Q: What surface of the target does the binder cover?

A: A helix and the neighbouring loop and strand of GLRX1, a glutaredoxin from Hepatospora eriocheir. The binder is an antibody Fv. Every structure and binding outcome here is computed, and none is measured.

Q: The target sequence is: MTDNKEKLEINNESIKDTLVYYKEKLFTKSNKCNTEYYDMIKLKYKDIPTTFIVSKEGCPYCTKTFIIMNSNGIKYKIYDKIKDKEFSDYVKNVTSHHTFPKIFLNKTFIGGHSELTNININDFIK

The starting heavy and light chains are: VH: EVKLQESGPSLVKPSQTLSLTCSVTGDPDEIYQWSWIRQFPGNRLEYMGFVVYAANPLYNPSLKSRISITRDTSKNQYYLDLNSVTTEDTAVYYCANFQFDYWGQGTTVTVSS VL: DIELTQSPATLSVTPGNSVSISCRASQSLNDRNLRIQLFWYQQKSHESPRLLIKYGSELDSGIPSRFSGSGSGTDFTLSINSVETEDLAVYFCQQGESEPWTFGGGTKLEIK

Where do they meet?

A: Numbering runs sequentially along each chain, without an antibody scheme. Heavy F50, V52 and F98 and light W101 lie against the target helix bearing T63, F66, I67 and N70. Light R35, Q37 and Y55 hydrogen-bond to the target backbone from S71 to G73.

Q: Heavy Y53 packs and hydrogen-bonds with target K83, while light L34 grazes target N72, I121 and N122. After heavy Y53->F and light L34->Y, is the binder predicted to attach better?

A: No, less well, so the parent sequence stays. The mutant has no reliable pose from which to read contacts. Phenylalanine lacks the hydroxyl for the lysine bond, but either substitution could be responsible.

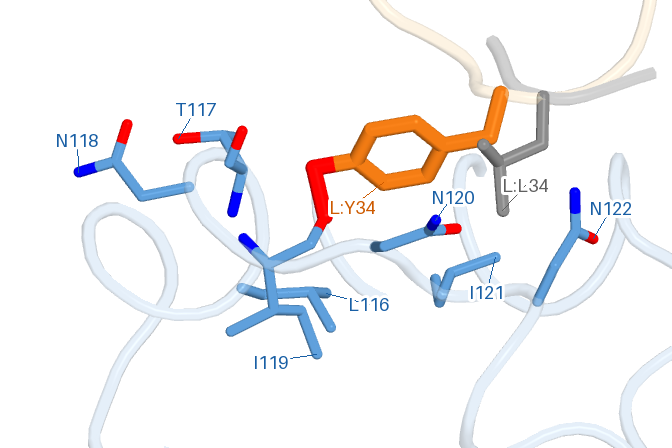
Light L34->Y near target T117, I121 and N122, with the old side chain gray, the new one orange and target residues blue. These views use one predicted model apiece and draw its polar contacts as dashes; the description keeps to bonds found in a majority of the models.

Q: Heavy L58 lightly touches target T63 and I67. Is heavy L58->I, with heavy Y53->L at the target K83 contact, expected to be neutral?

A: No, detrimental, and the pair is dropped. The binder's placement is uncertain. Both mutants at heavy 53 remove the hydroxyl, which may matter, though neither removes it alone.

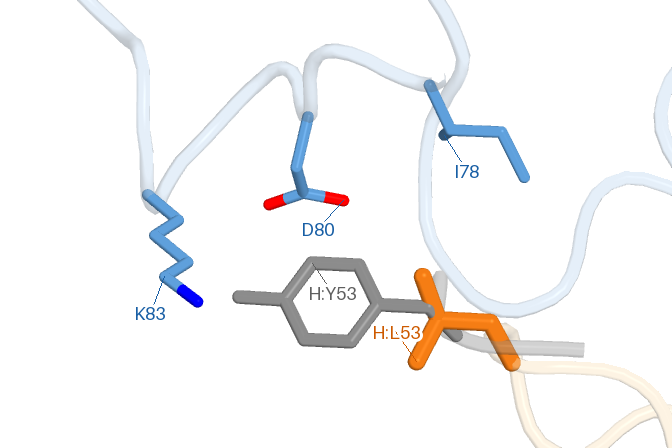
Heavy Y53->L near target I78, D80 and K83.

Q: Heavy D29 has no steady contact, and heavy A54 brushes target S55 to G58 and D80. True or false: heavy D29->E with heavy A54->G would cost predicted binding.

A: True, so the parent sequence stands. No dependable pose emerges. Glycine may loosen the CDR-H2 loop, but there are no contacts to check that against.

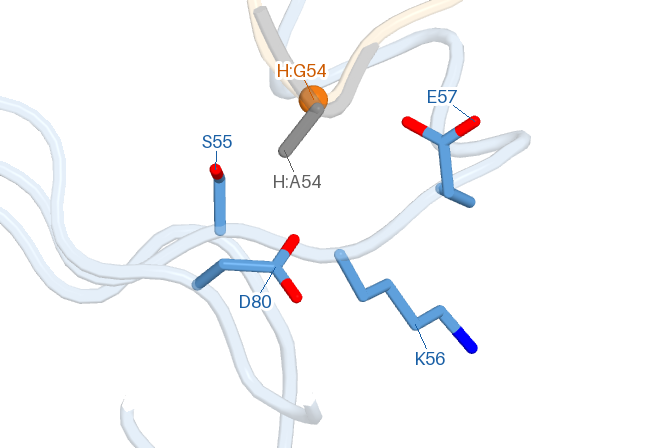
Heavy A54->G near target S55, K56, E57 and D80.

Q: Heavy V52 rests against target F66, and light L34 still only grazes the target. Do heavy V52->T and light L34->G improve the modelled attachment?

A: No, it weakens, and neither is kept. The pose is again unresolved. Threonine puts a hydroxyl where valine met an aromatic ring, and glycine removes a side chain altogether, so both plausibly sacrifice nonpolar contact.

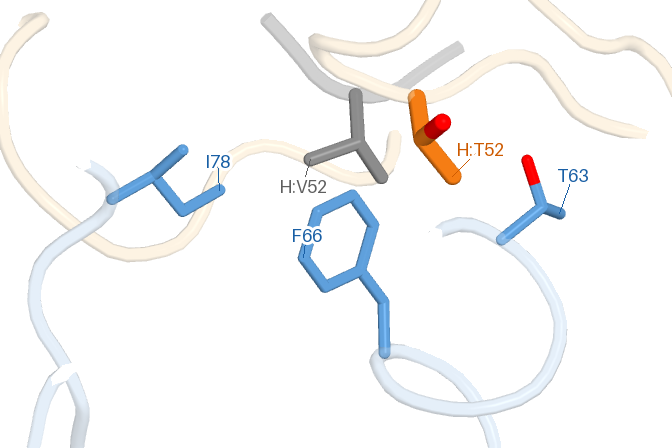
Heavy V52->T near target T63, F66 and I78.

Q: Heavy F98 packs against target I67 and N70, and heavy A54 skirts the loop around target E57. Are heavy F98->D and heavy A54->I together neutral in the prediction?

A: No, they are detrimental and are discarded. The mutant cannot be placed with confidence. A charged aspartate is probably a poor partner for target I67, and isoleucine may crowd the polar loop.

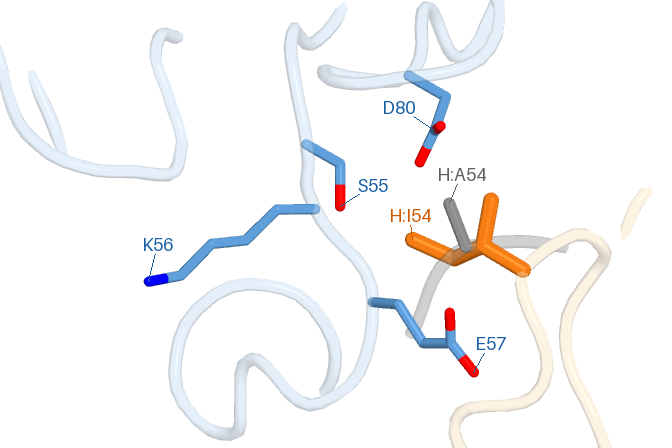
Heavy A54->I near target S55, K56, E57 and D80.

Q: Heavy E30 just reaches target K75, and light L34 just reaches target N72, I121 and N122. True or false: heavy E30->Y with light L34->F would lose some predicted binding.

A: False, it gains binding and becomes the parent sequence. Heavy Y30 lies along target K75, Y76 and K77, and light F34 packs against target I68, T117 and I121. The pose shifts: heavy Y32 meets target Y76, heavy Y53 meets target F66, and light N33 bonds to the target T117 backbone. Heavy Q33 loses its bond to target Y76, and heavy A55 and N56 lose some packing.

The rings probably turn glancing contacts into broad ones, though their shares cannot be separated. Tyrosine at light 34 appeared in a losing mutant, so its hydroxyl or the accompanying substitution may have offset the ring.

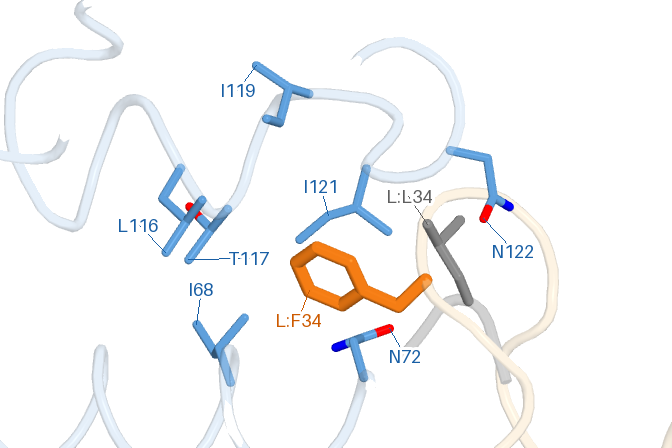
Light L34->F near target I68, T117 and I121.

Q: Heavy A54 now packs against target E57, and light R32 grazes target N120. With heavy A54->N and light R32->K, is the binder expected to attach better?

A: Yes, and both are carried forward. Heavy N54 only brushes target E57 and D80, and light K32 still grazes target N120. Asparagine may suit this polar edge better than glycine or isoleucine, but those were tried on an earlier parent, and the contacts do not explain the gain.

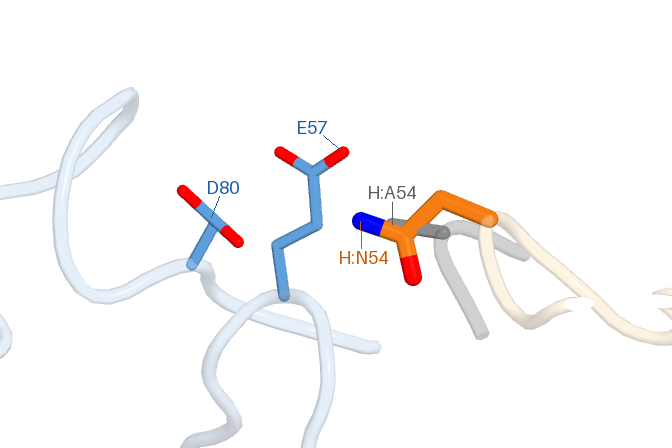
Heavy A54->N near target E57 and D80.

Q: Heavy D29 still has no steady contact, and heavy L58 skims target I67. Is heavy D29->E with heavy L58->Y computed to be neutral?

A: No, beneficial, and this becomes the parent sequence. Neither new side chain holds a steady contact. Heavy Q99, however, bonds to the target I74 backbone and packs against target N70, which heavy F98 leaves. Light Y55 gains a bond to the target N72 backbone. The benefit therefore seems indirect. Heavy D29->E also appeared in a losing mutant, a reminder that a pair's outcome does not settle either member's worth.

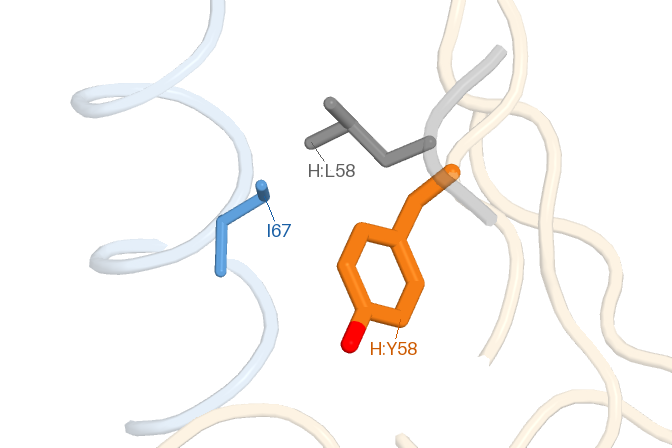
Heavy L58->Y near target I67.

Q: Heavy Y32 packs against target Y76 and I78 and hydrogen-bonds to the backbone of both. Light W101 packs against target I67. True or false: heavy Y32->H with light W101->F would cost modelled binding.

A: True, and the parent sequence is retained. Heavy H32 keeps the packing but lacks the bond to target I78, and light F101 has no steady contact. The bonds from heavy Q99 to target I74 and light Y55 to target N72 also go. Both smaller rings probably fall short of their partners.

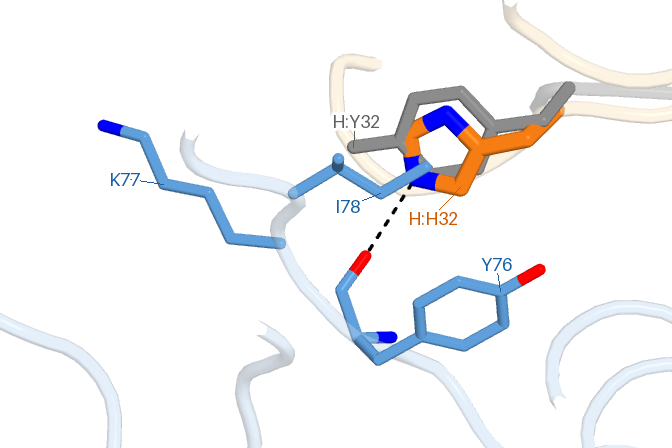
Heavy Y32->H near target Y76, K77 and I78.

Q: Neither heavy P57 nor light E97 steadily touches the target. Do heavy P57->T and light E97->R improve predicted attachment?

A: No, it is far weaker, so both are rejected. The new residues make no steady contact either. Light N33 gains packing with target N120, but heavy Y32 loses its bond to target I78, and heavy A55 and Q99 come off target T63 and N70. Removing a proline or reversing a charge might reshape the loops from behind.

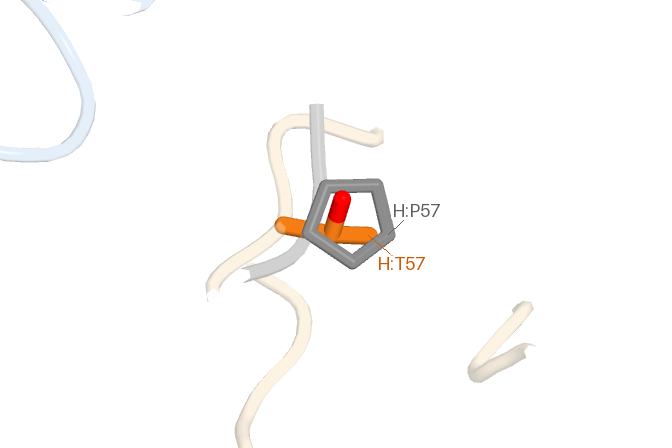
Heavy P57->T, with the old binder laid onto the new pose and no target residue close enough to draw.

Q: Is heavy Y32->H, at the contact with target Y76 and I78, expected to be neutral when paired with light E97->R, which has no steady partner?

A: No, strongly detrimental, and the parent sequence stays. Histidine again misses the target I78 bond, light R97 makes no steady contact, and light Y55 loses its bond to target N72. The drop exceeds that of the earlier histidine mutant, which casts suspicion on the arginine.

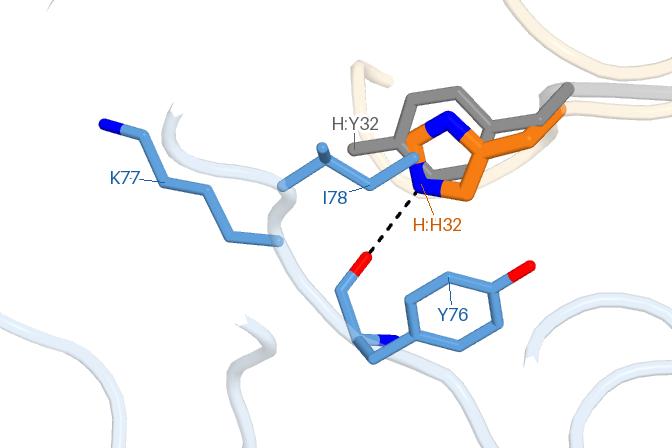
Heavy Y32->H beside target Y76, K77 and I78.

Q: Light D31, like light E97, has no steady target contact. True or false: light D31->S with light E97->R would cost computed binding.

A: True, a great deal, and neither is kept. Both remain without steady partners. Heavy Y30 leaves target K75, heavy Q99 loses its bond to target I74, and light F34 trades target T117 for N72. Every mutant with light E97->R falls sharply, although it is never tried alone. Added positive charge may suit this lysine-rich target poorly, or the glutamate may support CDR-L3.

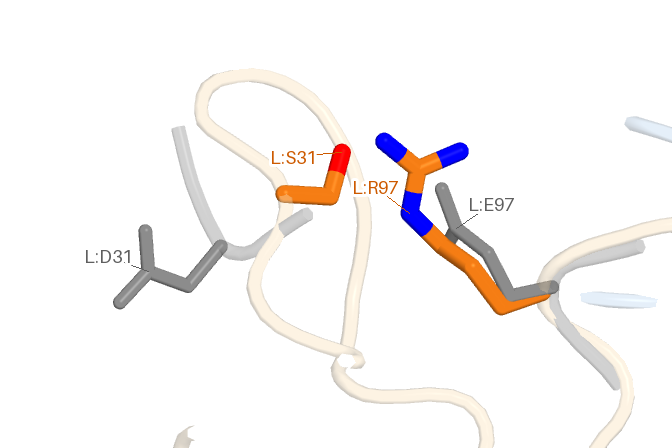
Light D31->S and light E97->R, with no target residue close enough to draw.

Q: Heavy Q33 hydrogen-bonds to target N70, and light E99 grazes target I67. After heavy Q33->L and light E99->F, is the binder predicted to attach better?

A: No, far less well, so the parent sequence holds. Heavy L33 only brushes target F66, I67, N70 and Y76, and light F99 finds no steady contact. Despite new contacts elsewhere, heavy Y32 loses its bond to target Y76, and heavy Y53 and A55 come off the helix. Leucine cannot replace the amide's hydrogen bond, a likely contributor.

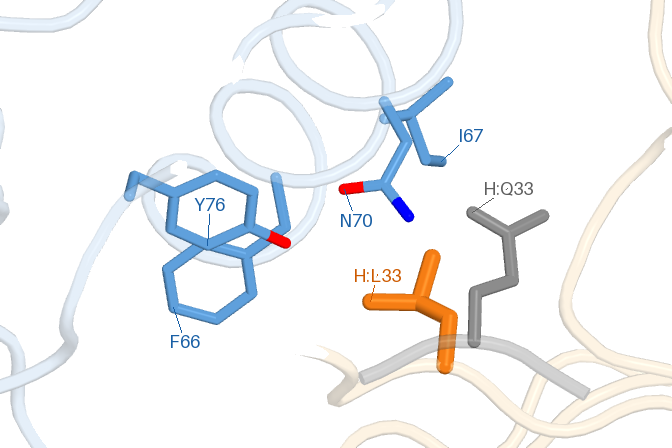
Heavy Q33->L near target F66, I67, N70 and Y76.

Q: Light F34 packs against target I68, T117 and I121, and heavy Y32 holds target Y76 and I78. Is light F34->I with heavy Y32->H neutral in the model?

A: No, it is strongly detrimental and is dropped. Light I34 only grazes target N72 and I121, much as leucine did, and heavy H32 again lacks the target I78 bond. Light N33 loses its backbone bond with target I121, and heavy F98 and Q99 rearrange around target N70. Isoleucine probably cannot span the patch that phenylalanine covers.

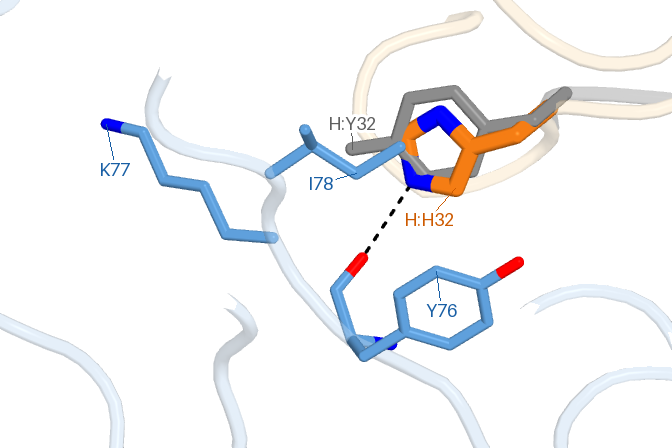
Heavy Y32->H next to target Y76, K77 and I78.

Q: Which design comes out best?

A: The one carrying heavy D29->E, E30->Y, A54->N and L58->Y, with light R32->K and L34->F. It is predicted to bind far better than the start, with moderate confidence in its interface.

Its sequence is: VH: EVKLQESGPSLVKPSQTLSLTCSVTGDPEYIYQWSWIRQFPGNRLEYMGFVVYNANPYYNPSLKSRISITRDTSKNQYYLDLNSVTTEDTAVYYCANFQFDYWGQGTTVTVSS VL: DIELTQSPATLSVTPGNSVSISCRASQSLNDKNFRIQLFWYQQKSHESPRLLIKYGSELDSGIPSRFSGSGSGTDFTLSINSVETEDLAVYFCQQGESEPWTFGGGTKLEIK

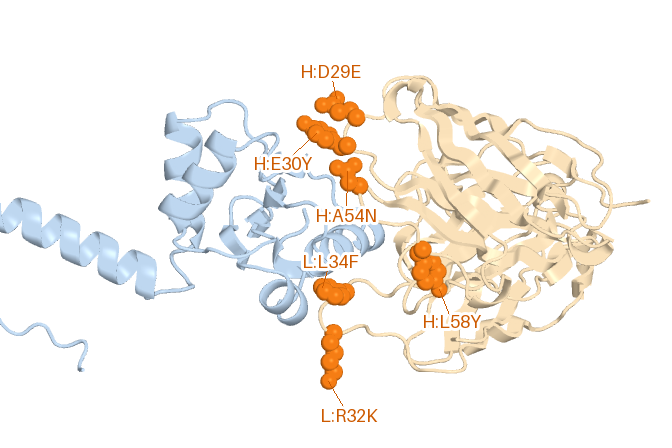
The whole final complex, with the target pale blue, the binder pale orange and side chains that differ from the start as orange spheres.

Q: What does this target want from a binder?

A: The predictions favor aromatic side chains on both flanks of the helix. Tyrosines at heavy 30 and 32 cover target K75 to I78, with heavy Y32 also bonding to the backbone. Phenylalanine at light 34 covers target I68, T117 and I121. Between them, heavy F50, V52 and Y53 and light W101 give target F66 and I67 hydrophobic partners. Target N70 and the backbone from S71 to I74 take hydrogen bonds from heavy Q33 and Q99 and light R35, Q37 and Y55.

With the caveat that every substitution came paired, the predictions disfavor shrinking the rings at heavy 32, light 34 and light 101, replacing the heavy 33 amide with leucine, and putting arginine at light 97, even though that position has no steady contact with the target.